# Mutating a nanobody against a plant heavy metal-associated protein

The target is heavy metal-associated isoprenylated plant protein 16-like, from Lamiales.

Target sequence: MKQKIVIKVSMNDEKSRSKALKISVCVSGVESAALTGGGKNQVEVVGEGIDAVELTRRLRKNVAYAELVSVGEGKKEAP

Starting nanobody, numbered sequentially rather than by an antibody scheme: QVQLQESGGGLVQAGGSLRLSCAASGRISSAAAVGWYRQAPGKERELVATIYMNGNADYADSVRGRFTIARDNAKNTVYLQMNSLNPEDTAVYYCNAEGYDYEYDRFVQYWGQGTQVTVSS

Computed backbone of the complex, before any changes:
């Protein structure tokens, strides 16, 4: 069963947004990552066995203030 | 759709060199960044190097000074030159391209299938 995790991150430039994606795809179990939301301030990951708390912690430590928004059942996204 | 294909992996002795290539095809607009990641058995995937549209590059500390990432826009290809290889560099290396997809209003990533690099002692 795939997980979909959404984390709001206070990203305000393209460099921080790219960094957030790079950190996210290195977390165990993450299969895909995307930026979503109106200001592209949400990191959305899909995968299996993802530790959502650890992902949030790495984003908070390395990118900016981050808060876990949701953890749910995910669907595999098109490319 | 964007397709990425890695090549250039193989077996090499410690101290040797390899050059990996990542050729892109398909409907990618300007990629904001292209990078190489690697994953050894039992480890998390780690970022190795990134090259941005403006030509700037970033490297993981473990490869800084030994690896060089470069872009050949005419061939739509990114290279990773790997020098002074040691057994700890053994991993599957993946190419990754990041770009904004205006149709789906998402910043997306595309992955290659990976190429094995094995460094013998």
């Amino acid at each position: 069963m795939k997980q979909k995790i959404v984390i709001k991150v206070s990203m305000n430039d393209e460099k921080s947004r790219s960094k957030a994606l790079k950190i996210s795809v290195c977390v165990s179990g993450v299969e895909s990552a995307a930026l979503t939301g109106g200001g592209k301030n949400q990191v959305e990951v899909v995968g299996e066995g993802i530790d959502a708390v650890e992902l949030t912690r790495r984003l908070r430590k390395n990118v900016a203030y981050a808060e876990l928004v949701s953890v749910g059942e995910g669907k595999k996204e098109a490319p | 759709q964007v397709q990425l294909q890695e090549s250039g992996g193989g077996l090499v002795q410690a101290g040797g060199s390899l050059r990996l290539s990542c050729a892109a095809s398909g409907r990618i607009s300007s990629a904001a960044a292209v990078g190489w990641y690697r994953q050894a058995p039992g480890k998390e995937r780690e970022l190795v190097a990134t090259i941005y549209m403006n030509g700037n590059a970033d490297y993981a500390d473990s490869v800084r000074g030994r690896f060089t990432i470069a872009r050949d826009n005419a061939k739509n290809t990114v290279y990773l030159q790997m020098n002074s290889l040691n057994p700890e560099d053994t991993a599957v290396y993946y190419c990754n391209a990041e770009g904004y997809d205006y149709e789906y209003d998402r910043f997306v990533q595309y992955w290659g299938q990976g190429t094995q690099v094995t460094v013998s002692s």

The structures and binding effects described here are model predictions, so experiments might show something different.

## Phe107Tyr

In the binder's CDR3 loop, Phe107 rests against target Leu35, and their backbones share a hydrogen bond. What happens when Phe107Tyr adds a hydroxyl to the ring?

Result: The variant ranks higher and becomes the template, the design on which further mutations are made. Tyr107 keeps both interactions and also touches target Leu21. The hydroxyl shows no hydrogen bond to the target, but a more polar ring tip may suit these surroundings.

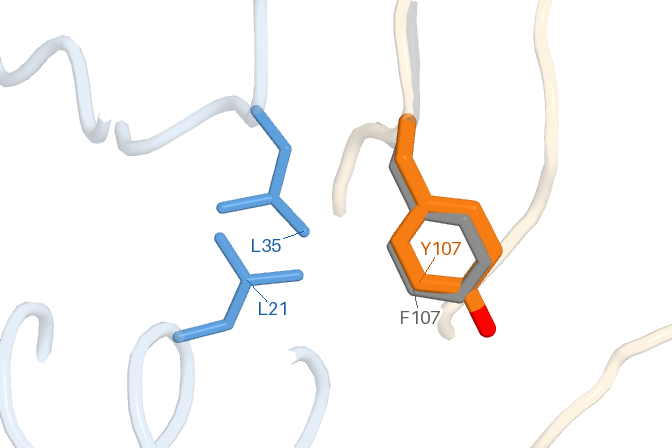
Phe107Tyr beside target Leu21 and Leu35, with the old side chain gray, the new one orange and target residues blue. Each close-up shows one of several predicted models, with close polar atoms joined by dashes; the text follows the consensus of the predictions, so the two can differ.

## Ala57Ile/Arg106Glu/Tyr107Phe

Binder Ala57, in CDR2, has no steady partner, while CDR3's Arg106 touches target Thr36 and forms a salt bridge with target Glu44. How does Ala57Ile/Arg106Glu/Tyr107Phe fare, which also removes the hydroxyl from the ring touching target Leu21 and Leu35?

Result: It ranks far lower than the template, and no reliable binding arrangement emerges. Repulsion between the new glutamate and target Glu44 is plausible, though the three effects cannot be separated.

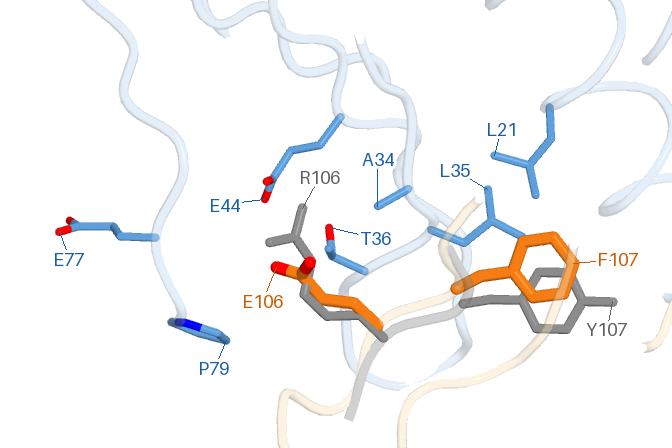
Tyr107Phe and Arg106Glu laid onto the template's pose, near target Leu35, Thr36 and Glu44.

## Gln109Ile

Binder Gln109, in CDR3, lies against Leu21 on the target's helix. What does the hydrophobic replacement Gln109Ile do?

Result: The variant is predicted to bind worse. Ile109 keeps the Leu21 contact and adds target Val25, so the contacts do not explain the decline.

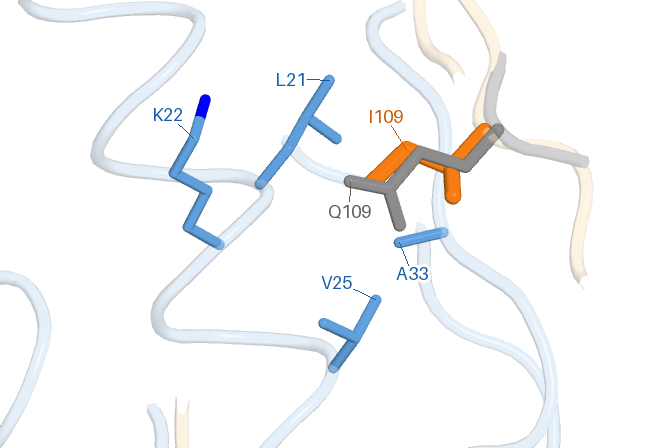
Gln109Ile with target Leu21, Lys22, Val25 and Ala33.

## Asp105Glu/Arg106Ser

In CDR3, Asp105 forms a salt bridge with target Lys40, and Arg106 forms one with target Glu44. What if Asp105Glu/Arg106Ser lengthens the first side chain and shortens the second?

Result: This pair ranks worse. Glu105 finds no steady partner, and Ser106 only grazes target Ala34, Leu35 and Thr36. Losing both salt bridges is the likely cost.

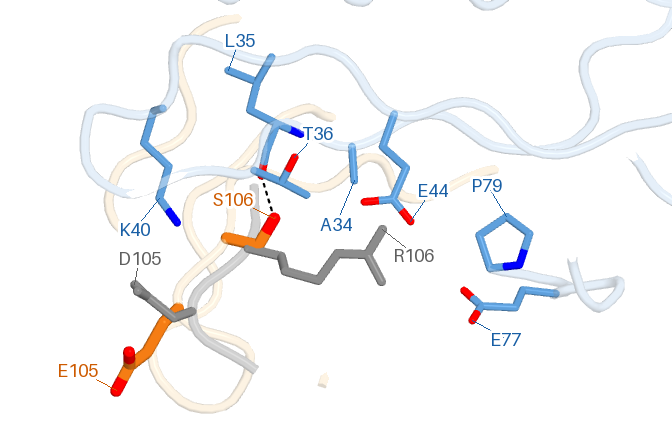
Arg106Ser and Asp105Glu near target Thr36, Lys40 and Glu44.

## Asp105Gly/Arg106Lys

The same binder residues, paired with target Lys40 and Glu44, change in Asp105Gly/Arg106Lys. What comes of dropping the negative charge while keeping the positive one?

Result: The variant ranks far worse and cannot be placed on the target with confidence. Glycine cannot form the salt bridge and may also loosen the loop, although the lysine could contribute too.

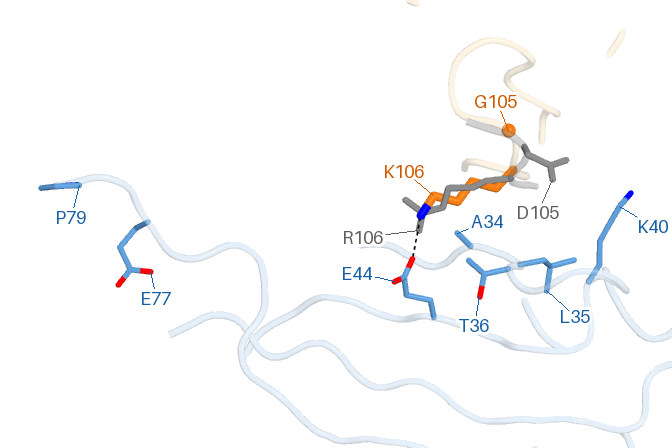
Arg106Lys and Asp105Gly near target Thr36, Lys40 and Glu44.

## Arg106Leu/Tyr107Val

Binder Arg106 meets target Thr36 and Glu44, and Tyr107 meets target Leu21 and Leu35. How do the aliphatic side chains of Arg106Leu/Tyr107Val compare?

Result: They rank far lower, leaving the complex uncertain. Hydrophobic character alone probably cannot replace a charge pair and a broad ring.

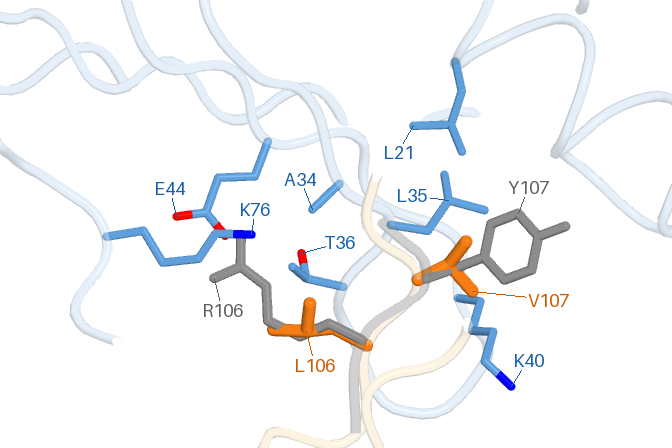
Tyr107Val and Arg106Leu near target Leu21, Leu35, Thr36 and Glu44.

## Asp105Gly/Gln109Leu

Binder Asp105 pairs with target Lys40, while Gln109 touches target Leu21. What is the effect of Asp105Gly/Gln109Leu?

Result: The nanobody is predicted to bind far worse, with no dependable placement. Both variants containing Gly105 fall sharply, which suggests that the aspartate matters, though neither changes it alone.

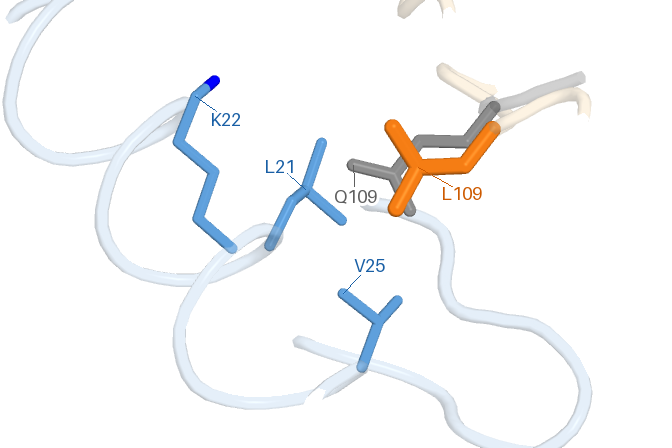
Gln109Leu with target Leu21, Lys22 and Val25.

## Tyr104His/Asp105Ala/Tyr107Trp

Along CDR3, Tyr104 touches target Pro79, Asp105 pairs with target Lys40, and Tyr107 contacts target Leu21 and Leu35. Where does Tyr104His/Asp105Ala/Tyr107Trp rank?

Result: It ranks far lower, and its position on the target is unresolved. Alanine gives up the charge, and tryptophan may be too bulky beside the target's strand.

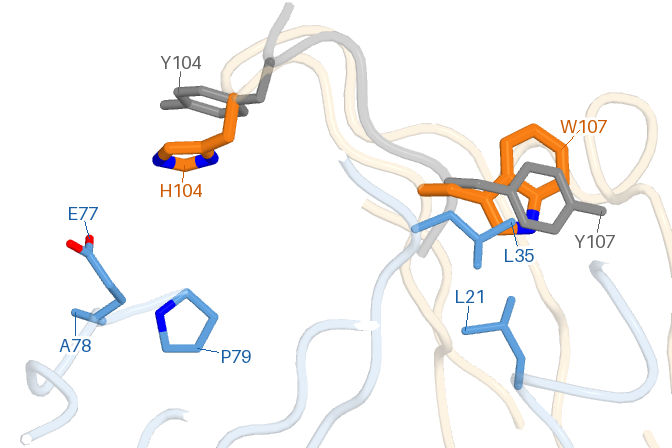
Tyr107Trp and Tyr104His near target Leu21, Leu35 and Pro79.

## Ala32Leu/Thr50Ser

Ala32 in CDR1 makes no steady target contact, and Thr50 in CDR2 leans against target Lys22. What happens when Ala32Leu/Thr50Ser enlarges one and trims the other?

Result: Predicted to bind far better, this variant becomes the template. Leu32 reaches target Glu14, and Ser50 hydrogen bonds to Lys22. Either or both may improve the hold on the helix, leucine by spanning a gap and serine by orienting its hydroxyl more freely.

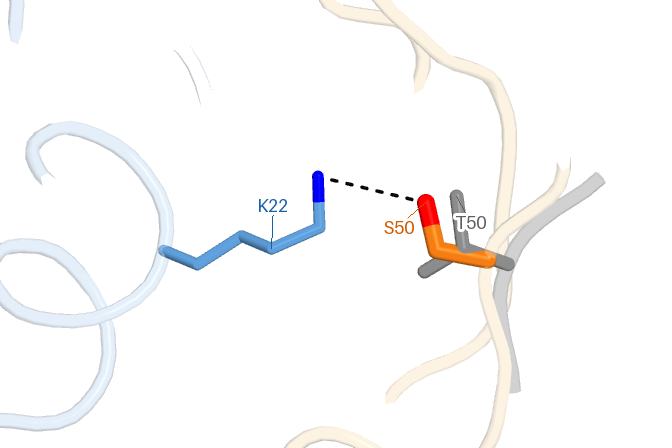
Thr50Ser beside target Lys22.

## Ser50Thr/Arg106Lys/Gln109Val

Binder Ser50 now bonds to target Lys22, Arg106 meets target Thr36 and Glu44, and Gln109 touches target Leu21. How does Ser50Thr/Arg106Lys/Gln109Val fare?

Result: It ranks far worse. Lys106 touches target Ala34 and Thr36 and forms salt bridges with target Glu44 and Glu77, while Val109 contacts target Leu21 and Val25. Thr50 still touches Lys22 but lacks the hydrogen bond, a loss that may outweigh the added contacts.

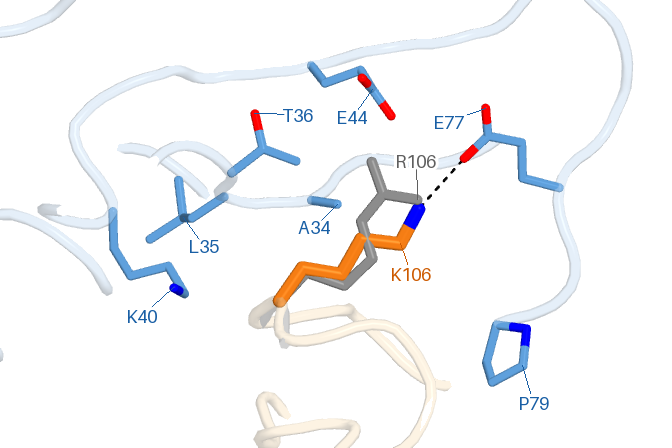
Arg106Lys with target Ala34, Thr36, Glu44 and Glu77.

## Arg106Glu/Tyr107Trp/Val108Ile

In CDR3, Arg106 pairs with target Glu44, Tyr107 now lies against target Leu35 and Lys40, and Val108 brushes target Ala33 and Ala34. What follows from Arg106Glu/Tyr107Trp/Val108Ile?

Result: The variant ranks far lower and yields no trustworthy complex. Charge repulsion and crowding along the target's strand are both possible causes.

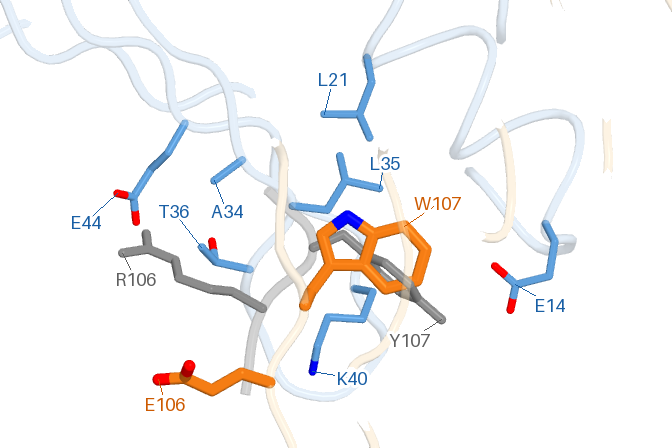
Tyr107Trp and Arg106Glu laid onto the template's pose, near target Leu35, Lys40 and Glu44.

## Met53Arg

Binder Met53, in CDR2, has no lasting contact with the target. What does Met53Arg do by placing a positive charge there?

Result: It ranks about the same, so the template is unchanged. Arg53 forms a salt bridge with target Glu14, and the binder's framework Arg45 gains a hydrogen bond to the backbone of target Val25. The cost of taking charged groups out of water may offset these gains.

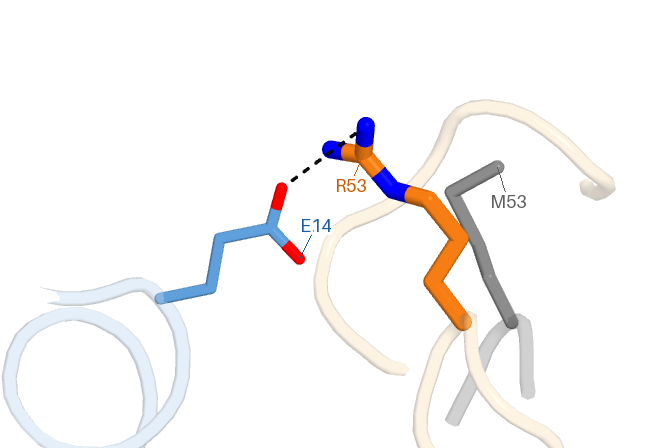
Met53Arg beside target Glu14.

## Ser50Asp/Tyr107Asp

Binder Ser50 bonds to target Lys22, and Tyr107 contacts target Leu35 and Lys40. What if Ser50Asp/Tyr107Asp puts an acid near each lysine?

Result: The design is predicted to bind far worse, with no clear docking position. A nearby opposite charge may not repay the burial of an aspartate, and the ring that covers Leu35 is gone.

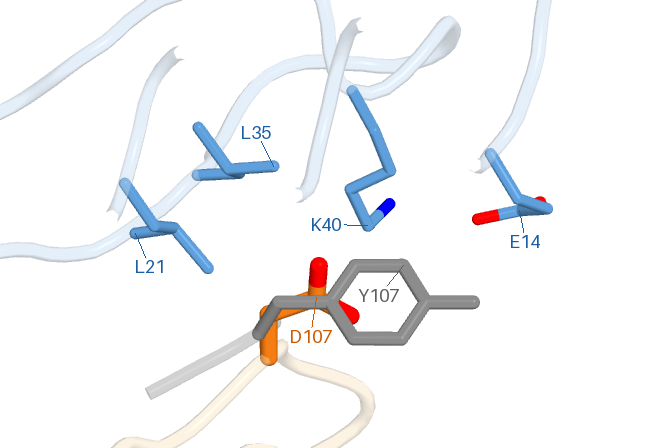
Tyr107Asp laid onto the template's pose, near target Leu35 and Lys40.

## Leu32Ala/Ala57Thr/Tyr107Phe

Binder Leu32 touches target Glu14, Ala57 has no steady partner, and Tyr107 meets target Leu35 and Lys40. How does Leu32Ala/Ala57Thr/Tyr107Phe compare?

Result: It ranks far worse. Neither Ala32 nor Thr57 engages the target, while Phe107 keeps the backbone bond and touches target Leu21 and Leu35. Elsewhere, binder Ser50 loses its bond to target Lys22, and binder Glu98 and Arg106 lose their packing against target Ser18 and Thr36, respectively. This suggests a shift across the interface.

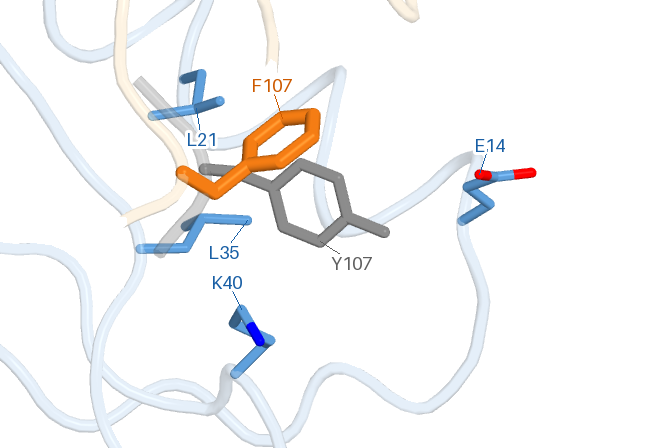
Tyr107Phe with target Leu21, Leu35 and Lys40.

## Met53Arg/Arg106Lys/Gln109Val

Binder Met53 lacks a steady partner, Arg106 meets target Thr36 and Glu44, and Gln109 touches target Leu21. What happens when Met53Arg/Arg106Lys/Gln109Val combines three mutations seen earlier?

Result: The combination ranks better and becomes the template. Arg53 pairs with target Glu14, and Lys106 touches Thr36 without the Glu44 salt bridge. Val109 contacts target Leu21, Val25 and Ala33, and its backbone hydrogen bonds to that of Ala33.

Valine's preference for strands may encourage this pairing, although no single mutation can take the credit. Lys106 and Val109 also appear in the far lower-ranked variant with Ser50Thr, which adds to the suspicion that losing Ser50 is costly.

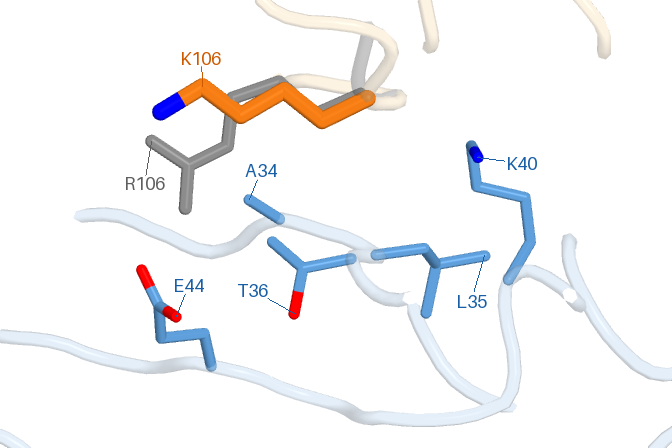
Arg106Lys with target Thr36, Lys40 and Glu44.

## Arg53Phe/Tyr107Ser

Binder Arg53 pairs with target Glu14, and Tyr107 rests against target Leu35 and Lys40. What does Arg53Phe/Tyr107Ser do by adding one ring and removing another?

Result: The variant ranks far lower. Phe53 has no steady contact, while Ser107 keeps its interactions with Leu35 but not Lys40. Binder Leu32 also leaves Glu14, Ser50 loses its bond to target Lys22, and Asp105 loses its backbone hydrogen bond to Lys40. The replaced side chains may therefore help hold other contacts in place.

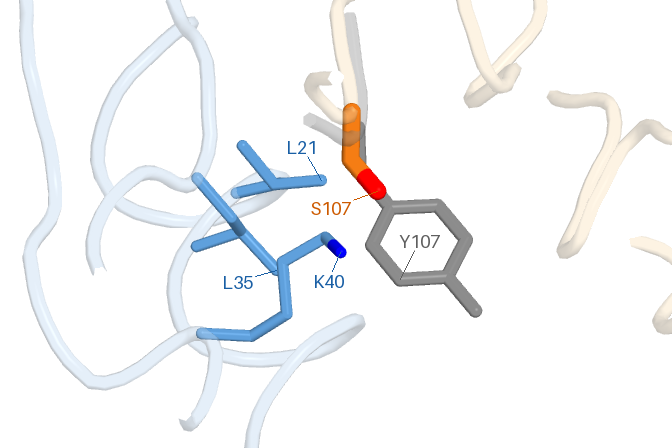
Tyr107Ser with target Leu21, Leu35 and Lys40.

## Lys106Tyr/Tyr107Gly

Binder Lys106 touches target Thr36, and Tyr107 shares a backbone bond with target Leu35. What if Lys106Tyr/Tyr107Gly moves the tyrosine one position earlier?

Result: This design is predicted to bind far worse. Tyr106 takes over contact with target Leu35 and Lys40, but Gly107 only skims target Leu21, Ala33 and Ala34. The backbone bond to Leu35 disappears, as does the one from binder Asp105 to Lys40, suggesting that the loop no longer aligns with the strand.

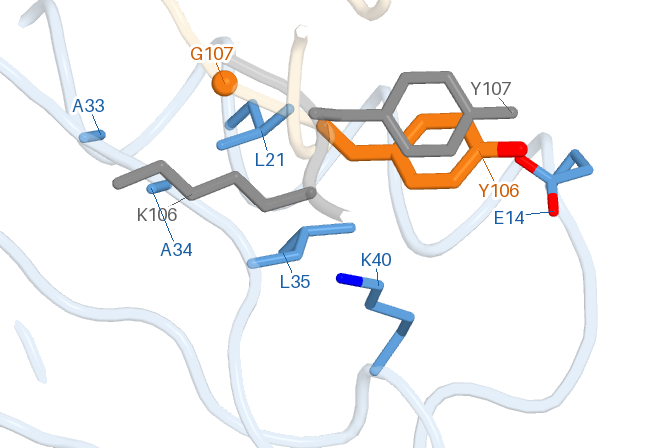
Lys106Tyr and Tyr107Gly near target Leu21, Leu35 and Lys40, with the old binder laid onto the new pose.

## Leu32Met/Tyr52Asn/Tyr100Phe

Leu32 in CDR1 touches target Glu14 and Arg17, Tyr52 in CDR2 covers target Ser18 and Lys22, and Tyr100 in CDR3 grazes target Lys40. Where does Leu32Met/Tyr52Asn/Tyr100Phe rank?

Result: It ranks far worse, and no convincing complex is predicted. Removing the Tyr52 ring from the helix is the largest chemical change and a plausible cause, but it is not tested alone.

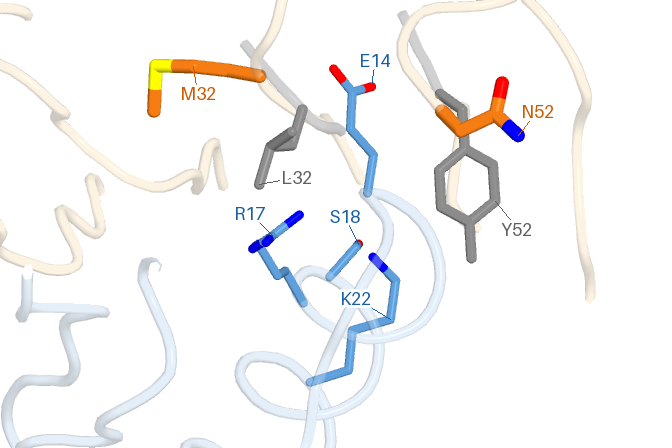
Leu32Met and Tyr52Asn laid onto the template's pose, near target Glu14, Arg17, Ser18 and Lys22.

## Ser50Thr/Tyr107Phe/Val109Gln

Binder Ser50 bonds to target Lys22, while Tyr107 and Val109 pair with the backbones of target Leu35 and Ala33. What happens when Ser50Thr/Tyr107Phe/Val109Gln restores their starting residues?

Result: The variant ranks far lower, with a placement too uncertain to show contacts. The reversions may weaken the predicted hold on both helix and strand.

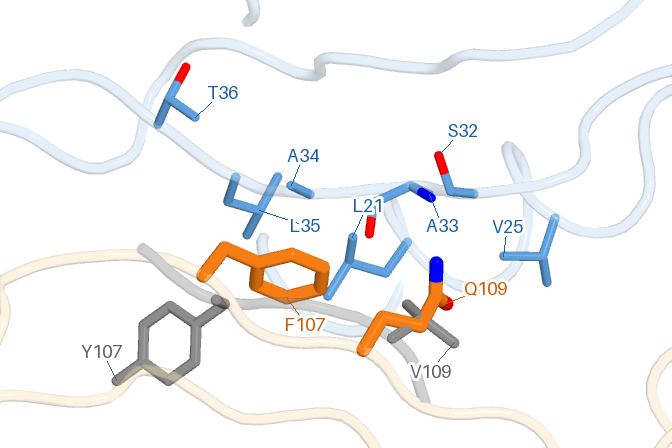
Tyr107Phe and Val109Gln laid onto the template's pose, near target Leu21, Val25, Ala33 and Leu35.

## Ala32Leu/Thr50Ser/Met53Arg/Arg106Lys/Phe107Tyr/Gln109Val

The best design overall carries these six mutations. It is predicted to bind far better than the starting nanobody, and its interface is modelled with confidence.

Final sequence: QVQLQESGGGLVQAGGSLRLSCAASGRISSALAVGWYRQAPGKERELVASIYRNGNADYADSVRGRFTIARDNAKNTVYLQMNSLNPEDTAVYYCNAEGYDYEYDKYVVYWGQGTQVTVSS

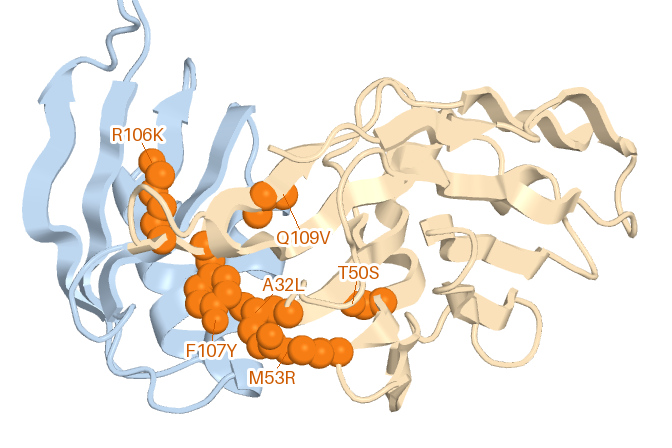
The whole final complex, with the target pale blue, the binder pale orange and side chains that differ from the start as orange spheres.

What does this target want from a binder?

Along the target's strand, the predictions favor a CDR3 that pairs backbone to backbone with Leu35 and Ala33. Tyrosine at binder position 107 is the only mutation that improves the ranking on its own. Valine suits position 109 alongside Arg53 and Lys106, whereas isoleucine introduced alone ranks lower. The favored designs also keep Asp105 facing target Lys40 and a positive side chain at 106.

On the target's helix, they favor leucine at binder position 32, against Glu14 and Arg17, together with a small serine at 50 that bonds to Lys22. Binder Arg53 adds a salt bridge, though no clear gain by itself. The ring of binder Tyr52 and the acid of Glu98 both meet target Ser18 and Lys22. The framework contributes as well: Tyr37 and Trp111 cover target Val25, Leu47 touches target Lys22, and the binder's own Glu44 pairs with target Arg58.

The predictions disfavor variants with acids at binder positions 50, 106 or 107, glycine at 105 or 107, a return to Thr50, or any replacement tried for Asp105 or Tyr107. These warnings all come from combined mutations, so each residue's share is uncertain. Extra contacts alone do not ensure a higher rank, and the favored designs add theirs while preserving the hydrogen bonds to both helix and strand.